# Side-chain changes in a nanobody against a bacterial cupin

The starting design is a 119-residue nanobody (VHH), modelled with its CDR1 and CDR2 loops against a surface of strands and loops on a bacterial quercetin dioxygenase-like cupin family protein. All structures and binding outcomes described here are computed, not measured.

Target: MPKTSILKTTLFSLATLTAGSAIADSDATGQVHYPEGSLDSFAGPADLFTGDVQVDIVFPSNDVAHYSGAYVTFQPGAHTAWHSHPAGQHMIVTDGTALTGTRDGKVVEFLEGEAVWCPPELDHWHGATPDEAVTHFVVTAAKDGENVIWKDKLTAEEYASATE

Starting design: QLQLVESGGGLVQPGGSLRLSCEASGFTFSYFSMYWYRQAPGKQRELVAFILYTGIPFYADSVKGRFTISRDNAKNTVYLQMNSLRPEDTAIYYCAKNTPLRGRRVEYWGKGTPVTVSS

Modelled complex:
Amino acid sequence: MPKTSILKTTLFSLATLTAGSAIADSDATGQVHYPEGSLDSFAGPADLFTGDVQVDIVFPSNDVAHYSGAYVTFQPGAHTAWHSHPAGQHMIVTDGTALTGTRDGKVVEFLEGEAVWCPPELDHWHGATPDEAVTHFVVTAAKDGENVIWKDKLTAEEYASATE
Amino acid sequence: QLQLVESGGGLVQPGGSLRLSCEASGFTFSYFSMYWYRQAPGKQRELVAFILYTGIPFYADSVKGRFTISRDNAKNTVYLQMNSLRPEDTAIYYCAKNTPLRGRRVEYWGKGTPVTVSS
Repeated sequence: MPKTSILKTTLFSLATLTAGSAIADSDATGQVHYPEGSLDSFAGPADLFTGDVQVDIVFPSNDVAHYSGAYVTFQPGAHTAWHSHPAGQHMIVTDGTALTGTRDGKVVEFLEGEAVWCPPELDHWHGATPDEAVTHFVVTAAKDGENVIWKDKLTAEEYASATE
Repeated sequence: QLQLVESGGGLVQPGGSLRLSCEASGFTFSYFSMYWYRQAPGKQRELVAFILYTGIPFYADSVKGRFTISRDNAKNTVYLQMNSLRPEDTAIYYCAKNTPLRGRRVEYWGKGTPVTVSS
């Protein structure tokens, strides 16, 4: 039998959830306000996204609420790679029309004001239609410090099939 | 006062290794992605690697497999481990804060640390 080759080419998800609330003023019982510019904003990395994607962090997880919130804006045709969320993810469309699909080829289209729950251990992708941008707000919980496990990017054929 | 202070550059032979450090202050380090850029003489500044606030690293194709970016939020420091160095890696290496977004420039730069790879 040929030797076993462990081909671990993908980046492991090092989604580290730090105690971000430790940066707020030390009022542990008071409300915490995250002013404009106090949290990260970044372009979706090309290794993990196809097309132009913008991620705007709205709130971090903390010691009590083990989930974070972000707006993600996809330009027309833009979409994520395959991925899963160890503790699931809710996605709510705030503008436009979103697509989300699973490995079995099912695709869900959801509109402004609608939500999708992606349960743990389910590989999925999401993004915009070919012709219109979409913004959705995501609430993503962490399990053992991880909130996402990234896999391979969609092929052009997979995305094209989903958008027929 | 926001500061980014790079260190660890120097002269090294081809095939050698260097570890760059960038110590940050004046902002909530754990909330921000951190970036390493480089600029060779006569060339435009180019992205080398970045690490999201979550710790997920990304690399330019030219350095994948040779360079490793990491961060230590307790020390407000981002690192660039550079292995298997080549003459074409010769540049001034800059630490940066904020994102290389469409239409948004890198907000803050360090003064840079020079790296020379030659025999």

Numbering is sequential along each chain and follows no antibody scheme. In CDR1, Y31 rests against target I23, L39 and P60, and its backbone hydrogen-bonds to that of target D40. Binder F32 lies along target S38, L39 and D40, while binder S33 hydrogen-bonds to D40 through both backbone and side chain. In CDR2, F50 meets target P45, L52 meets target F42, Y53 spans target F42 and I57, and F58 covers target P45, D47 and L48.

## Round 1: F32L and S33M

With F32L and S33M in CDR1, the nanobody is predicted to bind worse than the starting design. Leucine removes the ring lying along target S38 to D40, and methionine lacks the hydroxyl that bonds to D40. Either loss could matter, but the changes come together and the variant has no reliable placement.

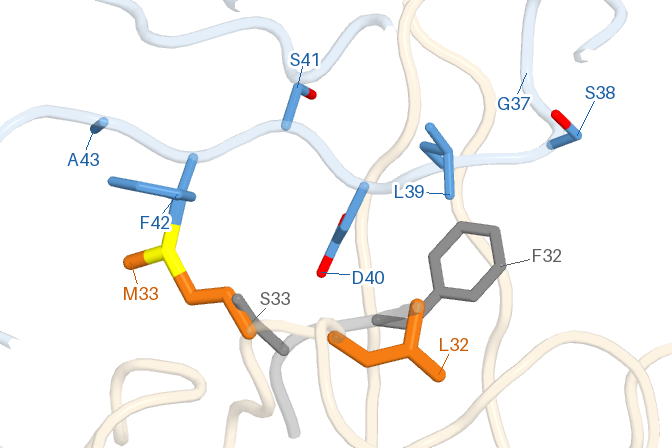
F32L and S33M near target S38, L39 and D40, with old side chains gray, new ones orange and target residues blue. Here and below, any dashes link polar atoms that lie close in one sampled model; a bond that most other predictions lack is treated as absent in the text.

## Round 2: Y53E and I56S

The CDR2 pair Y53E and I56S is computed to be unfavorable. Binder Y53 contacts target F42 and I57, whereas binder I56 only grazes target W150. A carboxylate would plausibly suit the hydrophobic F42 and I57 poorly, though the new pose is uncertain and neither change is isolated.

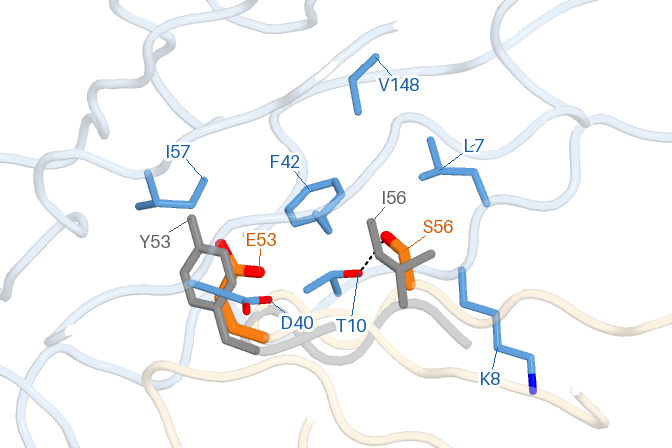
Y53E and I56S, with target D40, F42, I57 and V148.

## Round 3: F32Y

Predicted affinity decreases with F32Y. Tyrosine keeps the ring that lies against target S38, L39 and D40, yet the variant cannot be placed with confidence. The added hydroxyl may lack room or a hydrogen-bonding partner.

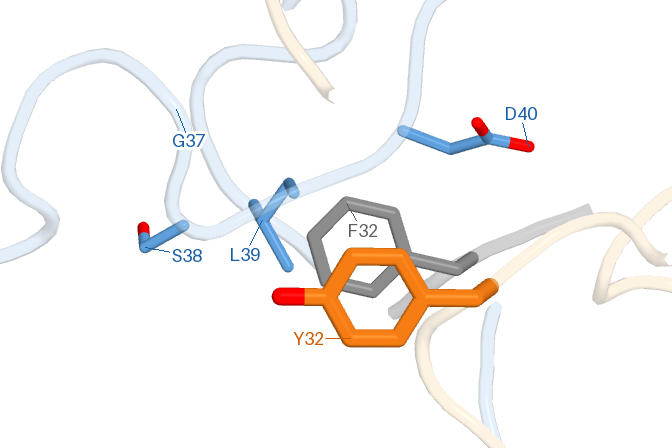
F32Y beside target G37, S38, L39 and D40.

## Round 4: Y31D

Y31D, in CDR1, is predicted to be harmful. Tyrosine offers a broad face to the nonpolar target residues I23, L39 and P60. A short, charged aspartate probably cannot cover them, although no dependable pose shows what it does instead.

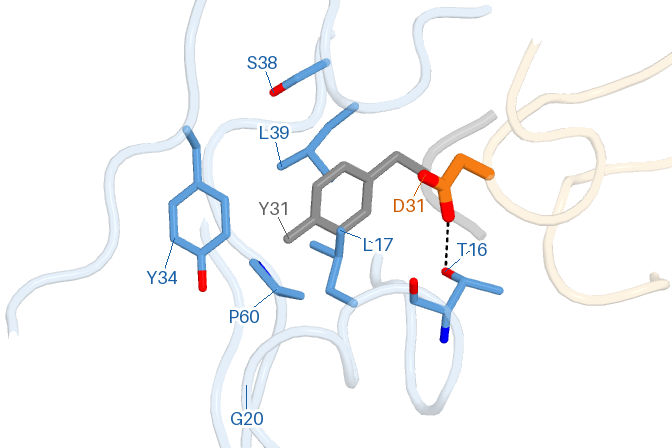
Y31D, with target L17, Y34, L39 and P60.

## Round 5: Y53V

By the score, Y53V is inferior to the starting design. Valine is hydrophobic, but probably too short to span target F42 and I57 as tyrosine does. Its own contacts remain unresolved.

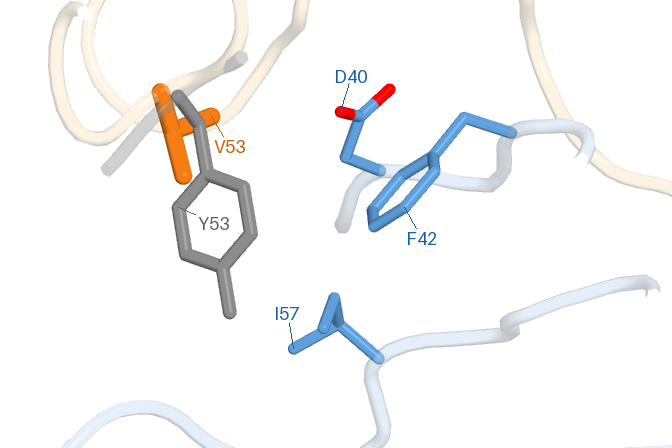
Y53V beside target D40, F42 and I57.

## Round 6: F32H and R102M

Together, F32H in CDR1 and R102M in CDR3 lower predicted affinity. Histidine is smaller and more polar than the phenylalanine lying along target S38 to D40, while binder R102 has no persistent contact to lose. This suggests position 32 as the cause, but a paired change with an uncertain pose cannot establish it.

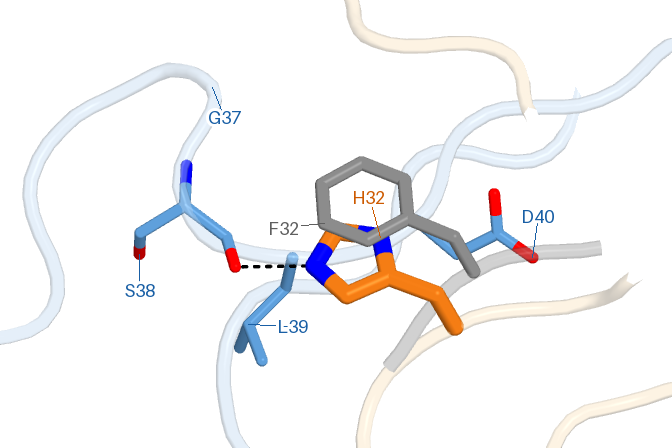
F32H beside target G37, S38, L39 and D40.

## Round 7: F58Y

F58Y, in CDR2, is computed to be unfavorable, leaving the starting design as the best so far. The phenylalanine sits against target P45, D47 and L48, where an extra hydroxyl might be crowded or cut off from water. The variant's placement is too uncertain to check this.

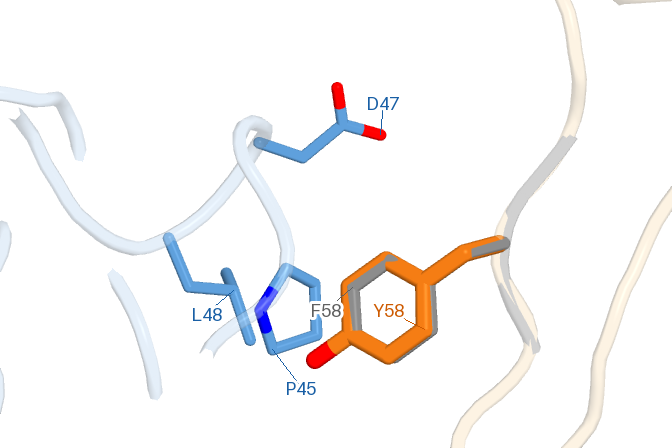
F58Y laid onto the earlier design's pose, with target P45, D47 and L48.

## Round 8: T99V

T99V, in CDR3, is predicted to be helpful and is carried forward. Neither residue makes a lasting contact with the target, so direct contacts do not explain the gain. The pose shifts, and exchanging a hydroxyl for a methyl group may alter how the loop settles.

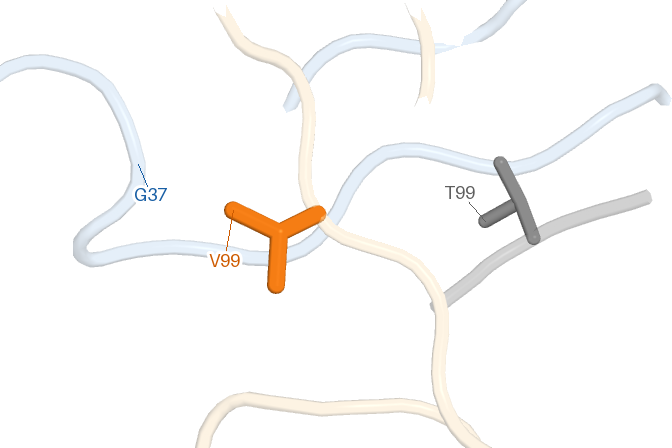
T99V near target G37, with the old binder laid onto the new pose.

## Round 9: F58E

With F58E, the nanobody is predicted to bind far worse than the best design so far, which now carries V99. No reliable pose emerges. The change removes the ring covering target P45, D47 and L48, and could bring a negative charge close to that of D47.

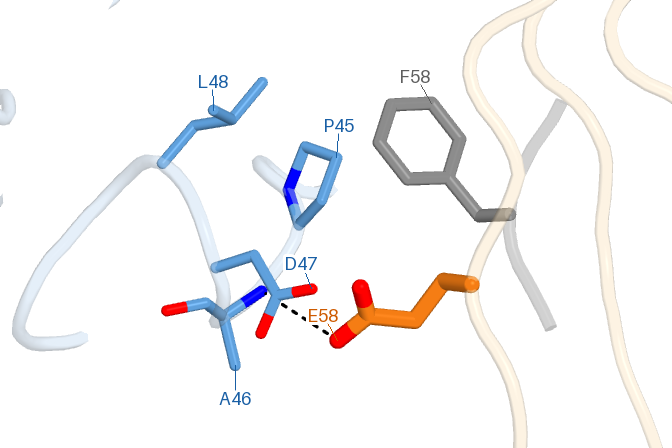
F58E beside target P45, A46, D47 and L48.

## Round 10: F32E

F32E causes a large decrease in predicted affinity. Glutamate lacks the flat face that lies along target S38, L39 and D40, and might be repelled by D40. Both explanations are tentative because the variant has no well-defined placement.

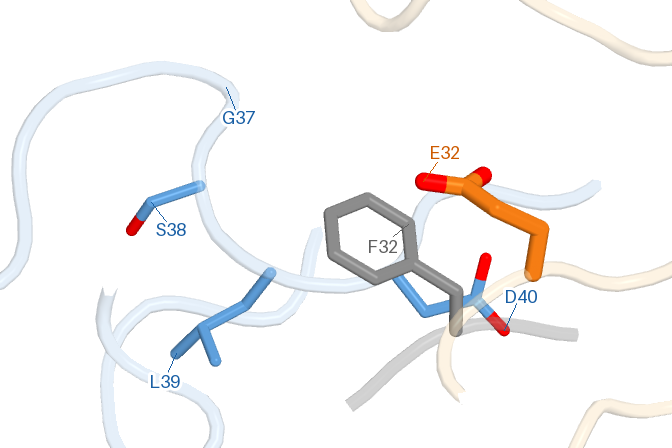
F32E beside target G37, S38, L39 and D40.

## Round 11: Y35M and P100K

The combination of Y35M in CDR1 and P100K in CDR3 is superior by the score, and both changes are kept. Binder Y35 only brushes target F42, and M35 has no consistent contact. Binder P100 rests on target G37 and S41, whereas K100 reaches target D56 and forms a salt bridge with it. The pose shifts, adding contacts between binder F50 and target F42 and between binder L101 and target E36. Charge pairing is a plausible source of the gain, but neither change is tested alone.

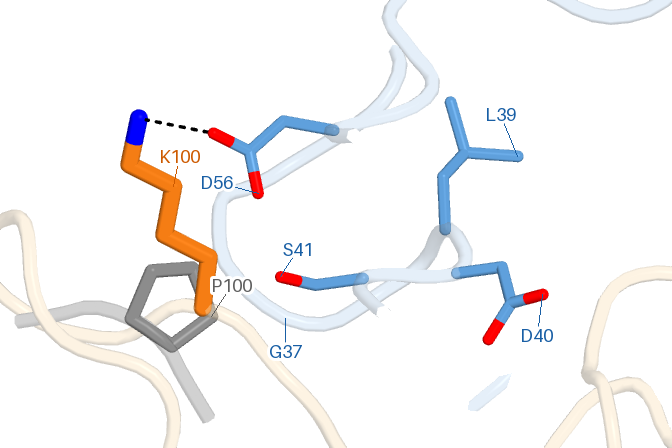
P100K, with target G37, S41 and D56.

## Round 12: F58E

In the design carrying M35, V99 and K100, F58E is computed to be strongly unfavorable. The glutamate still touches target P45 and hydrogen-bonds to the backbone of target A46, but it loses the packing against target D47 and L48 and sits near the like charge of D47. In the shifted pose, binder L52 also meets target P45. The new contacts apparently cannot offset the repulsion and the missing ring.

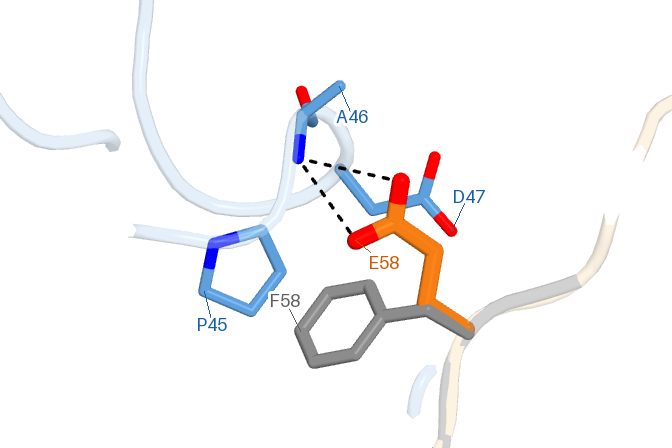
F58E near target P45, A46 and D47, with the old binder laid onto the new pose.

## Round 13: V106I

V106I, in CDR3, is predicted to be harmless but brings no clear gain, so it is not retained. Neither side chain engages the target steadily. Elsewhere, binder Y31 regains its backbone hydrogen bond with target D40, while binder K64 loses a salt bridge with target D47. These differences may roughly cancel.

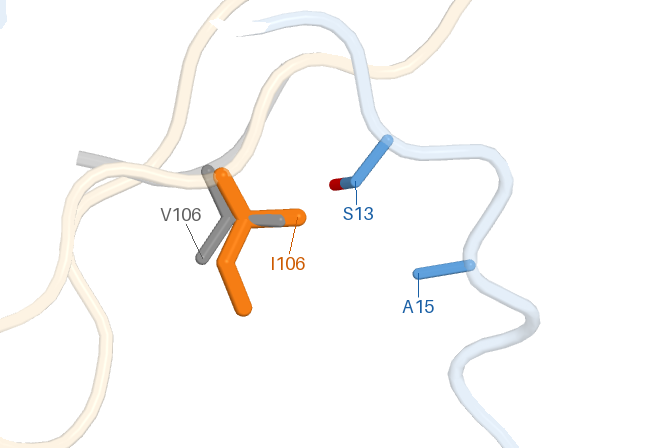
V106I and target S13 and A15, with the old binder laid onto the new pose.

## Round 14: Y108I

Predicted affinity increases with Y108I in CDR3, and the change joins the best design so far. Position 108 has no persistent target contact before or after, so the effect is probably indirect, through the arrangement of the loop. Binder N98 gains a hydrogen bond to the backbone of target S41, and the backbone of binder G103 gains one to target E36. Binder K100 now leans on E36 instead of target D56 while keeping its salt bridge, and binder L101 leaves E36.

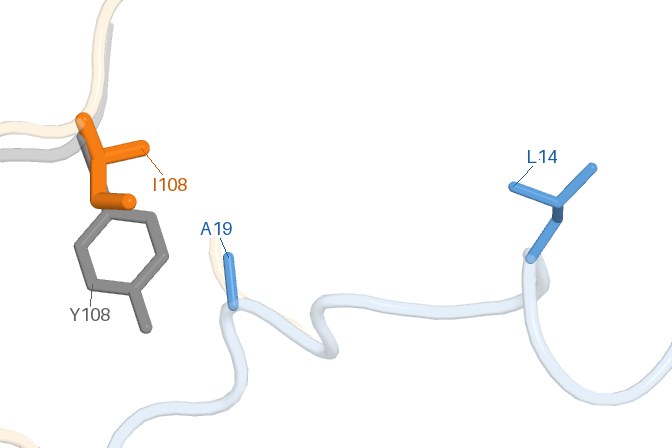
Y108I, with target L14 and A19.

## Round 15: Y53V

Made in the design carrying I108, Y53V is predicted to be harmful. Valine gives up the contacts with target F42 and I57 and only skims target D40, supporting the idea that this position needs reach. The pose also shifts: binder K100 and G103 lose their contacts with target E36, while K100 settles back against target D56 and binder L101 returns to E36.

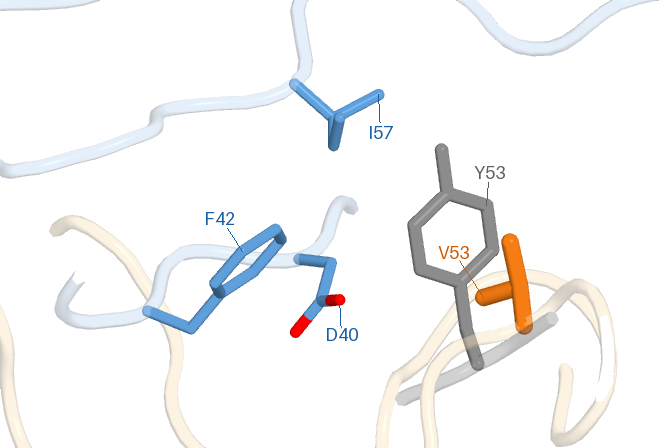
Y53V, with target D40, F42 and I57.

## Round 16: K100F

The K100F variant is predicted to bind far worse than the best design so far. Phenylalanine keeps the contact with target S41 but loses both the salt bridge to target D56 and the contact with target E36. As the pose shifts, binder G103 loses its hydrogen bond to E36 and binder R105 no longer rests on target Q54. This acidic region appears to suit a flexible, positive side chain much better than an aromatic ring.

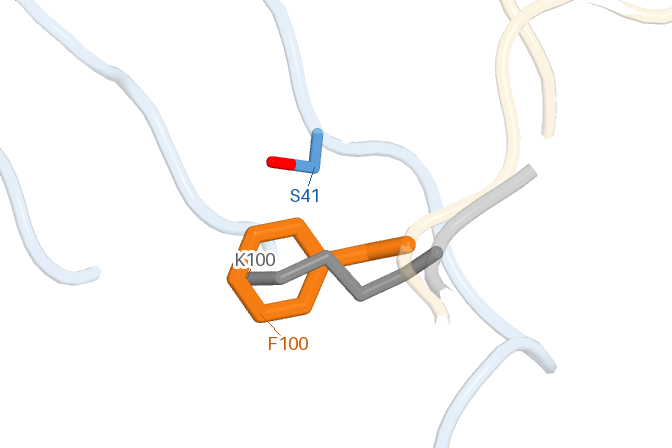
K100F near target S41, with the old binder laid onto the new pose.

## Round 17: F32I

By the score, F32I is far inferior to the best design so far. Isoleucine preserves hydrophobicity but replaces the ring along target S38, L39 and D40 with a branched chain, and the variant cannot be positioned reliably. Shape, as well as hydrophobicity, seems to matter here.

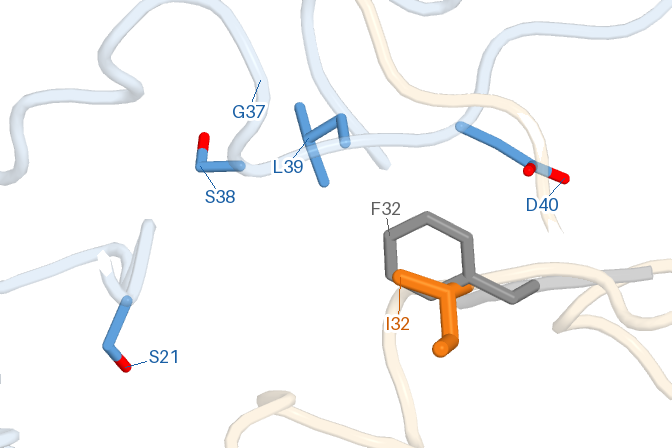
F32I, with target S21, S38, L39 and D40.

## The final design: Y35M, T99V, P100K and Y108I

The best design overall is the one from round 14, carrying Y35M, T99V, P100K and Y108I. It is predicted to bind far better than the starting design, and its interface is modelled with moderate confidence.

Final design: QLQLVESGGGLVQPGGSLRLSCEASGFTFSYFSMMWYRQAPGKQRELVAFILYTGIPFYADSVKGRFTISRDNAKNTVYLQMNSLRPEDTAIYYCAKNVKLRGRRVEIWGKGTPVTVSS

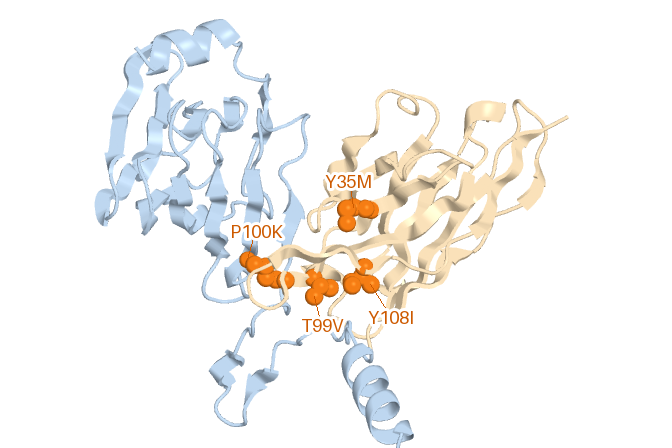
The whole final complex, with the target pale blue, the binder pale orange and the side chains changed by Y35M, T99V, P100K and Y108I as orange spheres.

## What the target wants from a binder

The predictions favor aromatic side chains across CDR1 and CDR2: Y31 against target L39 and P60, F32 along target S38 to D40, Y53 across target F42 and I57, and F58 on target P45, D47 and L48. Binder F50 and L52 add hydrophobic cover for target F42, and binder S33 hydrogen-bonds to target D40, although none of these three is changed on its own.

In CDR3, the favored interface is more polar. Binder K100 pairs with target D56, the backbones of binder R102 and G103 bond to target E36, and binder N98 bonds to the backbone of target S41. Binder R105 lies across target S41 to A43 and hydrogen-bonds to target Q54. Valine at binder position 99 and isoleucine at 108 are favored without steady contacts of their own, perhaps because they shape the loop.

The predictions disfavor acidic replacements for binder Y31, F32 and F58, a short valine at 53, and a phenylalanine in place of the positive charge at 100. At binder positions 32 and 58 they favor phenylalanine over every alternative tried, even tyrosine.